Client: The target is a putative ML domain protein from Amblyomma sculptum.

Target sequence: MIRYALIALLVGLACGQRKDVSFWDCGSKAKVSSIQIEPCDSDPCVLKRGETSKVHFKIISDQDTKTVRLTGKFKAWFVWMPIPGFSQDLCKGVFDCPISKGEKAEGAMRFSIASYVLPMKTAVEFKISGDEGSSVCVRANVIIK

Starting minibinder: NDDEDDEGGPIPKDPKLNRAIVEKPVEVLKEEIRKKASGKDAEELLRLLEKYKKIVMKNFKLIRKFSPIYRYLKKGEVEKAIEKLKKAIKEGEQ

Predicted starting complex, target first:
């Protein structure tokens, strides 16, 4: 399957669409202006295992911070499981750190759900932390296929 | 509701990947056992949990039975957790 070429060339708009998703707060101190997932053409988004997705975020920072770390989890049964490899220093290639309190920050992060995860309807969690602690915590419903 | 939402499709057929998926809930259950049970009850729960883990590795659908055991442990209902785990083992050996 030349899935990557076909997505880029032939059908891109539907498969490459970037969509605002419904989310709820789990402890944000920053103002979260938007969360978008790409590709996504429904709410909840369908995330295909083993395929790369992007989460796009727009926030207004709650803190002065020299460090910014993004992590992600998904819920499986009674356990919030870390998304493997989804722990990233956003000061490297995403933000020009330090970030000032009140500063508007935008970024994107690639992630994928491992191919061994069960197909399920569940939620993902995105958490951003800085020097003063947790800044963003949001959760969104997803369908893993 | 975790139990009602686990309609799980076919489990990936790679046993190494199934082990990774099973071990995280087991780790969480062991933590809760250490918090809520002691003495012979804790020893029995840990022994039964290791036995049930092996059964789940052979039939991944049975992973769903971890959830009610966890709920009993969170409530401190250690005897009910033991009973539920013994029942789950019997059902999985049939």
């Amino acid at each position: 399957m030349i899935r990557y070429a076909l997505i880029a060339l032939l059908v891109g708009l539907a498969c490459g669409q970037r969509k605002d998703v419904s989310f709820w707060d789990c402890g944000s101190k920053a103002k979260v202006s938007s969360i978008q997932i790409e590709p996504c053409d429904s709410d909840p988004c369908v995330l295909k295992r083993g395929e790369t997705s992007k989460v796009h975020f727009k926030i207004i920072s709650d803190q002065d911070t020299k460090t910014v770390r993004l992590t992600g989890k998904f819920k499986a049964w009674f356990v919030w499981m870390p998304i493997p490899g989804f722990s990233q220093d956003l000061c490297k290639g995403v933000f020009d750190c330090p970030i000032s309190k009140g500063e508007k920050a935008e970024g994107a992060m690639r992630f994928s759900i491992a191919s061994y995860v069960l197909p399920m309807k569940t939620a993902v969690e995105f958490k951003i932390s800085g020097d003063e602690g947790s800044s963003v915590c949001v959760r969104a419903n997803v369908i893993i296929k | 509701n975790d139990d009602e939402d686990d309609e799980g499709g076919p489990i990936p057929k790679d046993p190494k990947l199934n082990r990774a998926i099973v071990e995280k809930p087991v780790e969480v259950l062991k933590e809760e056992i250490r918090k809520k049970a002691s003495g012979k009850d804790a020893e029995e729960l840990l022994r039964l949990l290791e036995k049930y883990k092996k059964i789940v590795m052979k039939n991944f659908k049975l992973i769903r039975k971890f959830s009610p055991i966890y709920r009993y442990l969170k409530k401190g209902e250690v005897e009910k957790a033991i009973e539920k785990l013994k029942k789950a083992i019997k059902e999985g050996e049939q």

Consultant: All structures and binding effects here are computed predictions, not experimental measurements.

Client: What happens with the binder swaps D6K and L17Y?

Consultant: The variant is expected to be a weaker binder. Originally, loop residue D6 rests against target W77, and L17 in helix 1 against target Y116. With the charge reversed and the leucine enlarged, no reliable binding arrangement emerges, so neither swap can be singled out.

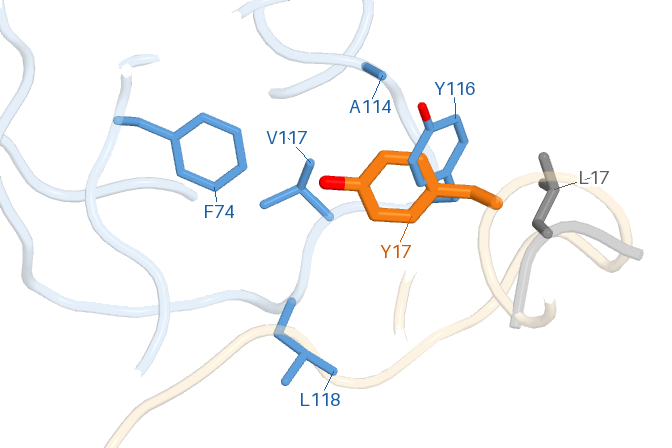
L17Y overlaid on the earlier pose near target Y116, with the old side chain gray, the new orange and target residues blue. The close-ups each come from a single predicted structure, whose polar contacts are dashed; a bond that most other predictions lack is treated as absent in the text.

Client: What about I21Q and K24E in helix 1?

Consultant: They are computed to be unfavorable. I21 meets target W77, while K24 lies along target V79 and M81. Glutamine and glutamate may suit these greasy partners poorly, though the variant's placement is uncertain.

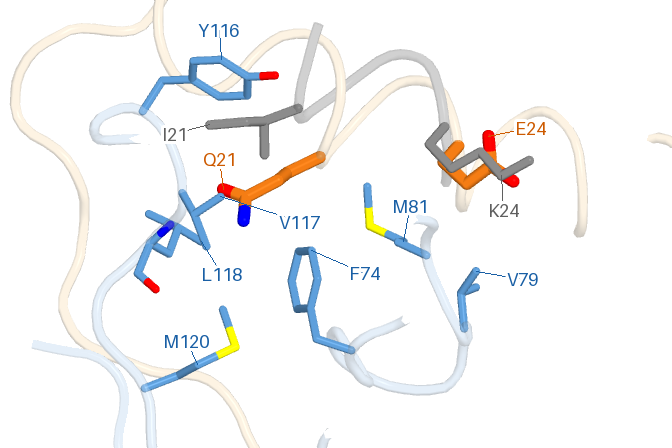
I21Q and K24E with target V79, M81 and Y116.

Client: And I21L, K24M and Y70K?

Consultant: A weaker binder is expected, with no dependable placement. Positions 21 and 24 get nonpolar side chains, but helix 3 gives up the ring that meets target F78, which could be the cost.

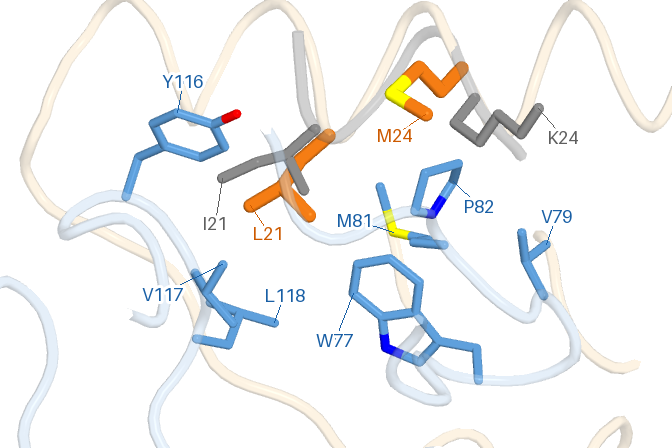
K24M and I21L overlaid on the earlier pose near target W77, V79 and M81.

Client: How do G8W, I63F and S67F fare?

Consultant: The set is computed to be unfavorable, and its docking is unresolved. G8 has no steady contact, while in helix 3, I63 meets target W77 and S67 grazes target W77 and F78. The added rings may crowd that area.

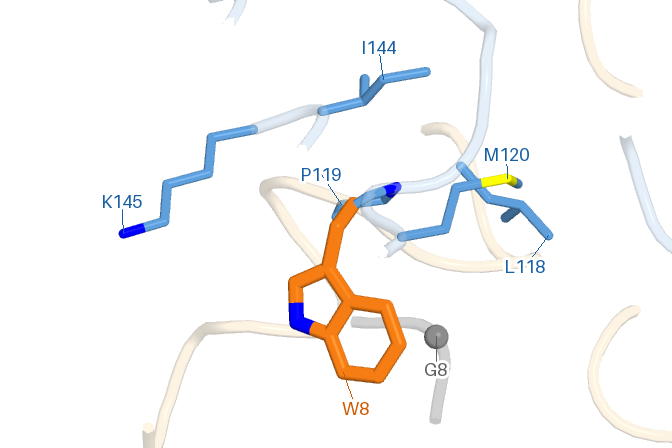
G8W overlaid on the earlier pose near target L118, P119 and M120.

Client: What do P10G and Y70W do?

Consultant: They are expected to give a weaker binder. Glycine may loosen the loop, where P10 has no lasting contact, and tryptophan may fit target F78 less well than tyrosine. Without a trustworthy complex, both ideas are tentative.

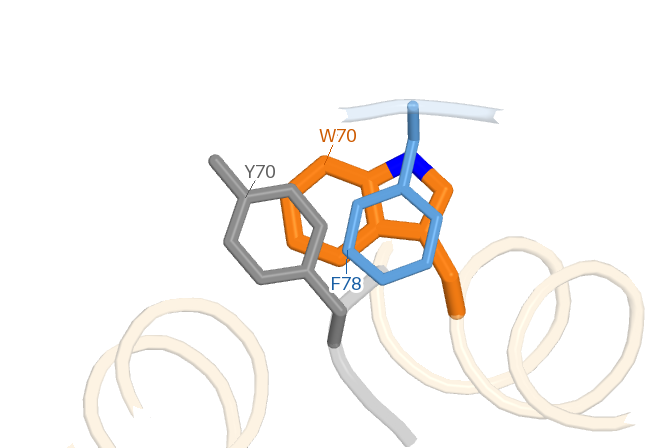
Y70W beside target F78.

Client: How about D2M, I11V and F66N?

Consultant: This combination is computed to be unfavorable and leaves the binder's position unclear. D2 has no regular partner and I11 only brushes target L118, so losing the F66 ring against target F78 is a plausible cause.

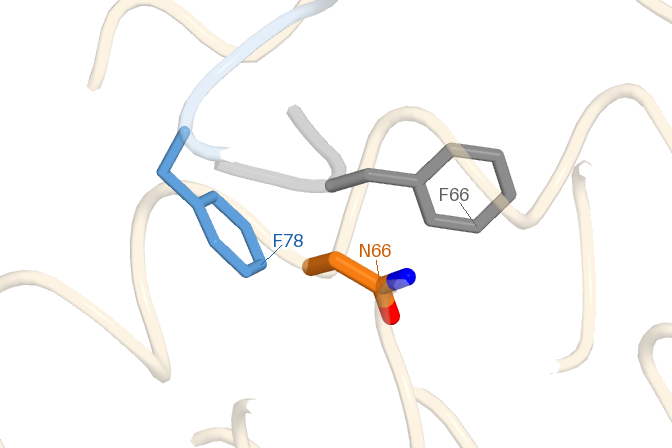
F66N beside target F78.

Client: And G9H with K24R?

Consultant: That variant is expected to be a weaker binder, with no convincing fit. G9 has no steady contact, and arginine keeps the charge of K24, which lies on target V79 and M81. The contacts offer no clear explanation.

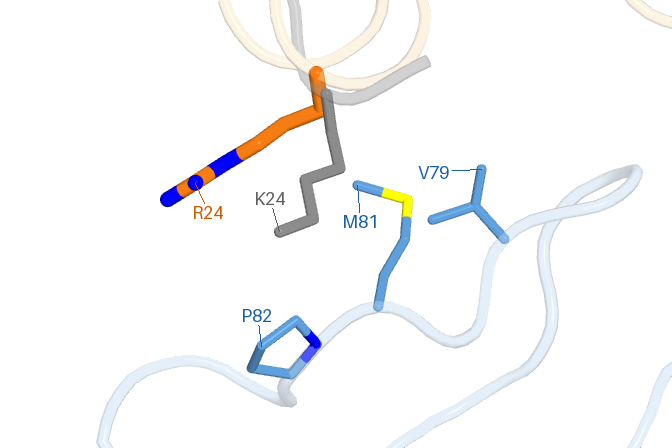
K24R overlaid on the earlier pose near target V79, M81 and P82.

Client: What comes of I21V and E43K?

Consultant: They are computed to be about neutral and are not kept. The smaller valine still reaches target W77, and position 43 in helix 2 stays out of contact. A new hydrogen bond from the binder's E7 backbone to target W77 brings no apparent gain.

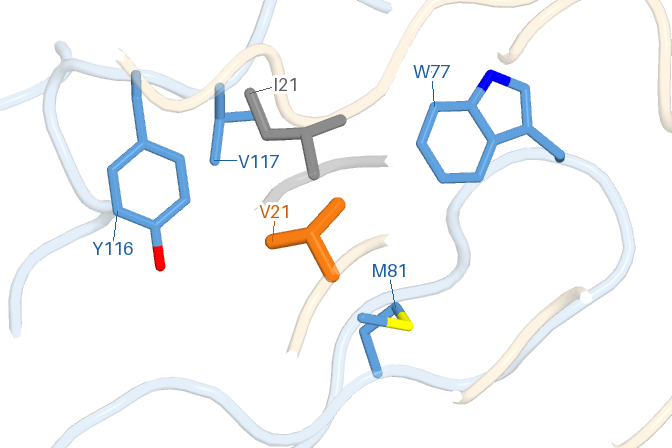
I21V with target W77, M81 and Y116.

Client: What about D2V and I63W?

Consultant: The pair is computed to be unfavorable, with uncertain docking. D2 has no steady partner, whereas I63 adjoins target W77. Both variants with a ring at 63 fare worse, hinting at limited room.

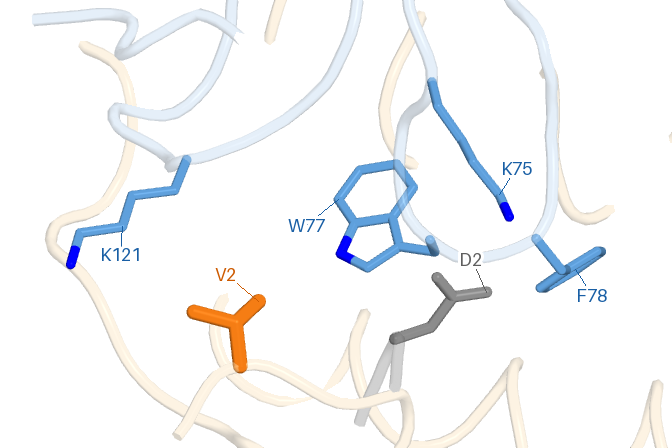
D2V overlaid on the earlier pose near target K75, W77 and K121.

Client: How do P12F, V28M and K30R turn out?

Consultant: This variant is expected to be a much stronger binder and becomes the best design so far. In the loop, F12 keeps proline's contact with target Y116 and adds target V117, plausibly covering more nonpolar surface. In helix 1, M28 keeps target V79 but leaves target F78, and position 30 remains out of contact.

The binder also shifts: its G9 backbone hydrogen-bonds to target W77, P10 meets target L118 and I11 meets target A76, while L17 and L29 lose their contacts. No single swap can take the credit.

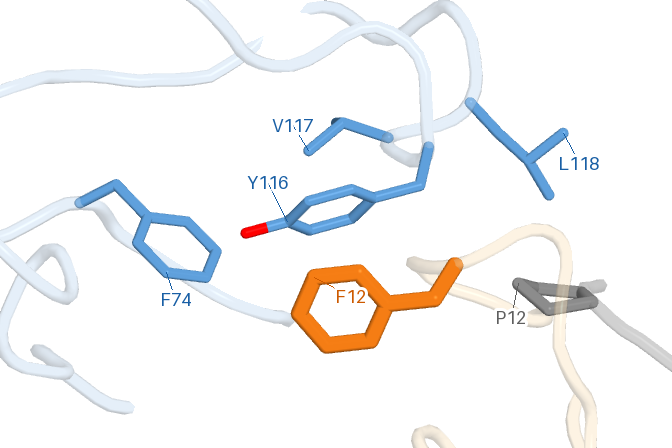
P12F near target Y116 and V117, with the old binder overlaid on the new pose.

Client: On that design, what do P10V and Y70S do?

Consultant: They are computed to be strongly unfavorable, and no credible complex forms. The rigid proline against target L118 and the ring against target F78 go together. Serine is probably too small and polar to replace that ring.

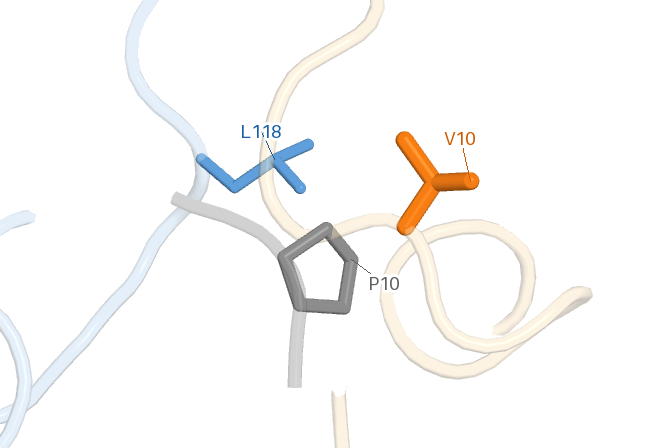
P10V overlaid on the earlier pose near target L118.

Client: And P10K with P25Q?

Consultant: A stronger binder is expected, making this the best design so far. K10 keeps the contact with target L118 and adds a hydrogen bond to the target's P119 backbone, which proline cannot donate. Q25 retains target F78 and V79 but leaves W77; removing a proline may also steady helix 1.

As the binder shifts, F12 gains target F74 and W77, and L17 gains target F74. The D6 and I11 contacts and the G9 hydrogen bond are lost.

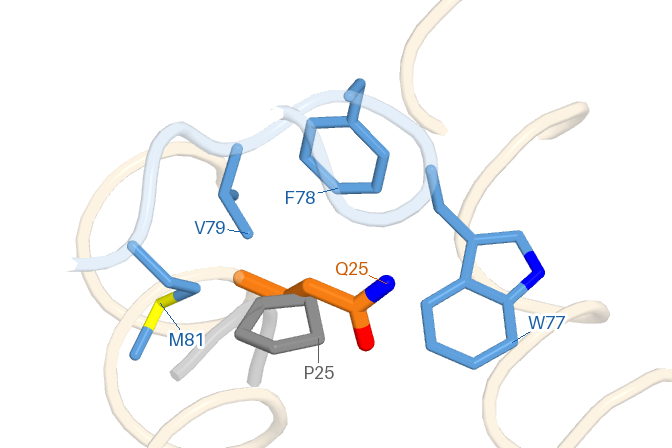
P25Q with target W77, F78 and V79.

Client: What happens with K24H and R64A?

Consultant: The result is expected to be a much weaker binder. Yet H24 still meets target V79 and M81, and A64 in helix 3 still meets target W77. Unchanged partners don't explain the drop, though shorter side chains may cover them less fully.

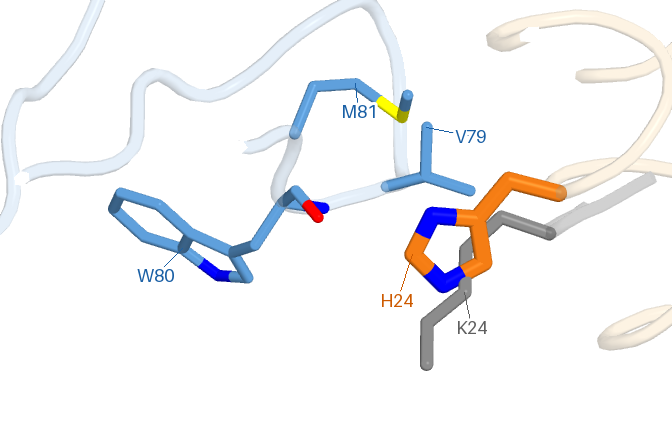
K24H with target V79, W80 and M81.

Client: How about I21W and S67I?

Consultant: They are computed to be very unfavorable, leaving no reliable arrangement. I21 nestles among target A76, W77 and M81, and S67 skims target W77 and F78. Extra bulk at either position may prevent a close fit.

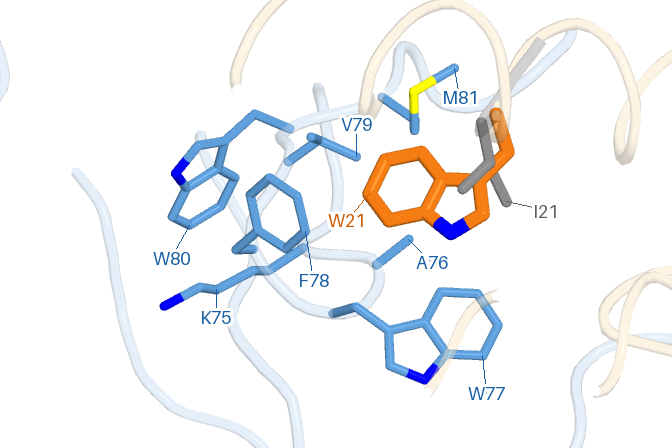
I21W overlaid on the earlier pose near target A76, W77 and M81.

Client: What about F12Y and R64M?

Consultant: A far weaker binder is expected. The pose moves, with Y12 meeting target V117 and L118 where F12 had target F74 and W77. The added hydroxyl may suit that nonpolar site poorly. M64 still touches target W77, but both variants lacking R64 fall sharply, so arginine may matter too.

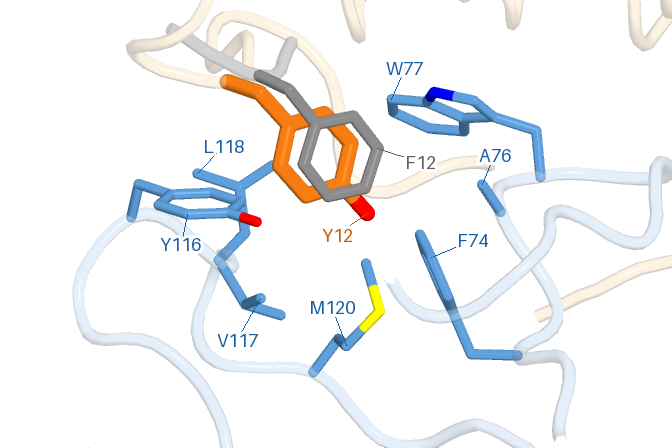
F12Y with target F74, W77, V117 and L118.

Client: And K10P, K51R and E83K?

Consultant: These are computed to be roughly neutral and are left behind. P10 trades lysine's contacts for target A76, W77 and M120, with a backbone hydrogen bond to that tryptophan. Perhaps offsetting this, F12 and I21 lose target W77, and L17 loses target F74. Binder positions 51 and 83 make no steady contact.

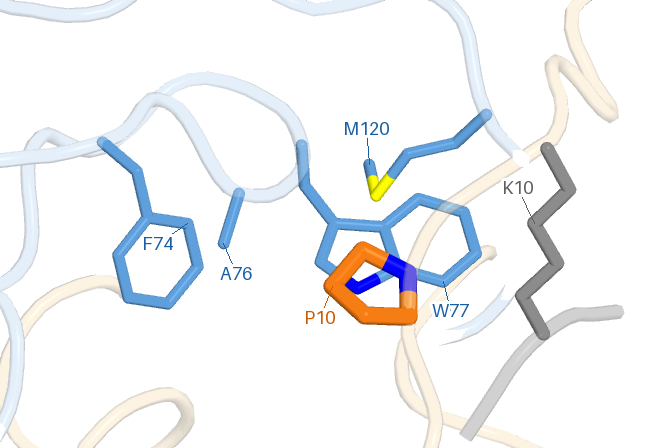
K10P near target A76, W77 and M120, with the old binder overlaid on the new pose.

Client: What do the loop swaps E4N and I11A bring?

Consultant: Predicted binding is about the same, so neither is kept. In a shifted pose, N4 reaches target W77 and M120, where E4 had no stable contact. I11 only grazes target W77 and L118, and alanine still grazes the latter, so trimming it may cost little.

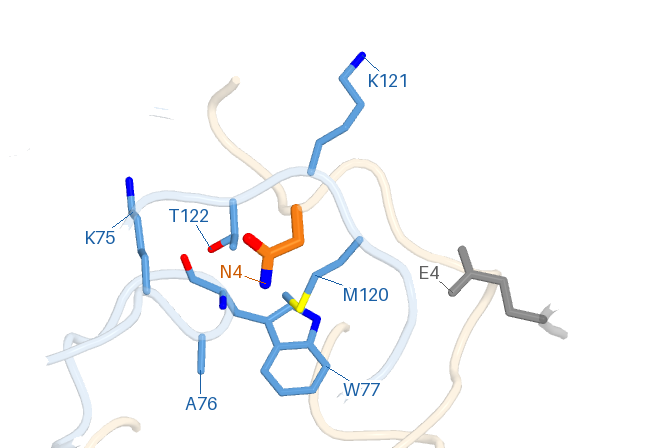
E4N near target W77 and M120, with the old binder overlaid on the new pose.

Client: How do K10F, Q25M and M28V fare?

Consultant: Little change is computed, and the best design so far stands. F10 gives up lysine's contacts and merely brushes target W77, which F12 loses. M25 adds that tryptophan, while positions 25 and 28 both keep target F78 and V79. Gains and losses may cancel.

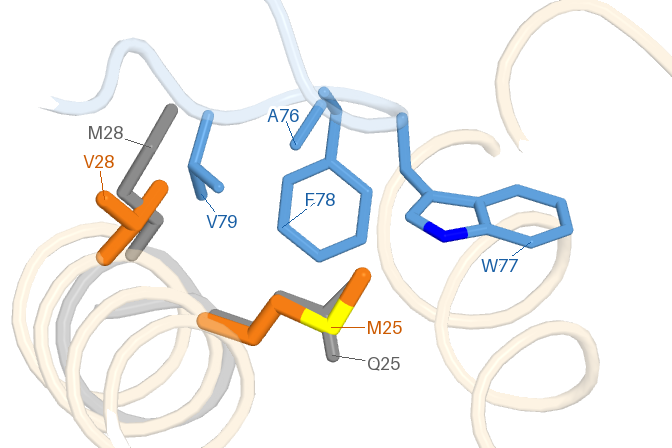
Q25M and M28V with target W77, F78 and V79.

Client: And G9M with K10P?

Consultant: This pair is computed to be favorable and is kept. G9 has no steady contact, but methionine's flexible, nonpolar chain reaches target A76, W77, M120 and T122. P10 rests on target L118 and M120, giving up lysine's hydrogen bond. D6 and I11 gain target W77, and the binder's G8 forms a backbone-to-backbone hydrogen bond with target K121. Since K10P was in a neutral variant earlier, M9 probably contributes, though it is never tested alone.

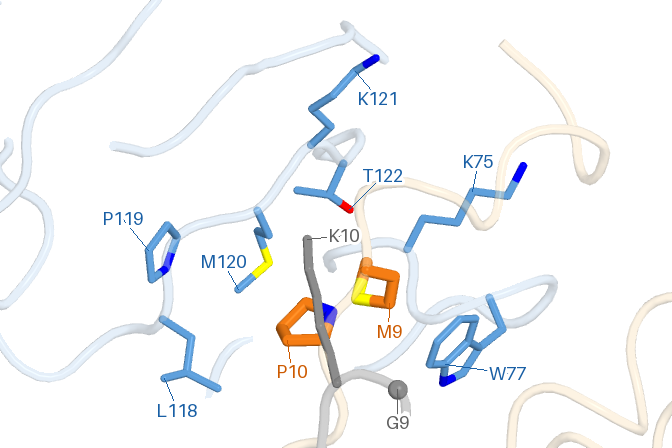
K10P and G9M with target W77, L118, M120 and T122.

Client: Which design is best overall?

Consultant: That one, which is expected to be a much stronger binder than the start and has a confidently modelled interface. It carries G9M, P12F, P25Q, V28M and K30R, with proline restored at 10.

Final sequence: NDDEDDEGMPIFKDPKLNRAIVEKQVEMLREEIRKKASGKDAEELLRLLEKYKKIVMKNFKLIRKFSPIYRYLKKGEVEKAIEKLKKAIKEGEQ

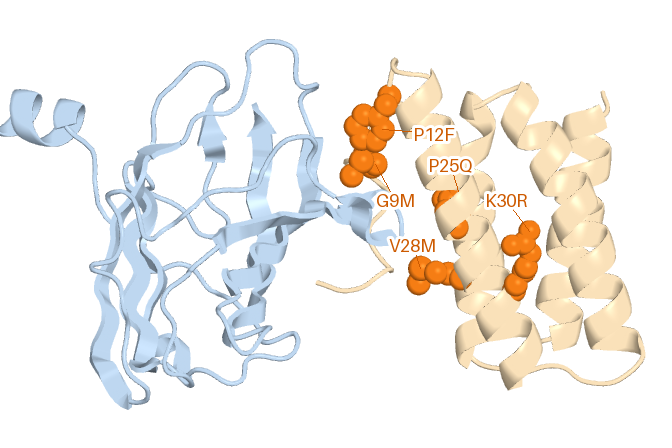
The final complex, target pale blue and binder pale orange, with side chains that differ from the start as orange spheres.

Client: What does this target want from a binder?

Consultant: The predictions favor nonpolar coverage of target W77, F78 and their neighbors. In the binder's loop, that means methionine at 9 and phenylalanine at 12, reaching target M120 and, for F12, F74. Proline or lysine can serve at 10.

In helix 1, they favor a compact aliphatic residue at 21, lysine's long chain at 24 along target V79 and M81, and glutamine and methionine at 25 and 28, although methionine and valine there appear tolerated. In helix 3, they favor I63 and R64 against target W77, and the F66 and Y70 rings against target F78.

They disfavor variants with large rings at 21 or 63, added bulk at 67, tyrosine at 12, or replacements for K24, R64, F66 or Y70. Because swaps always come in groups, each of these preferences is an inference.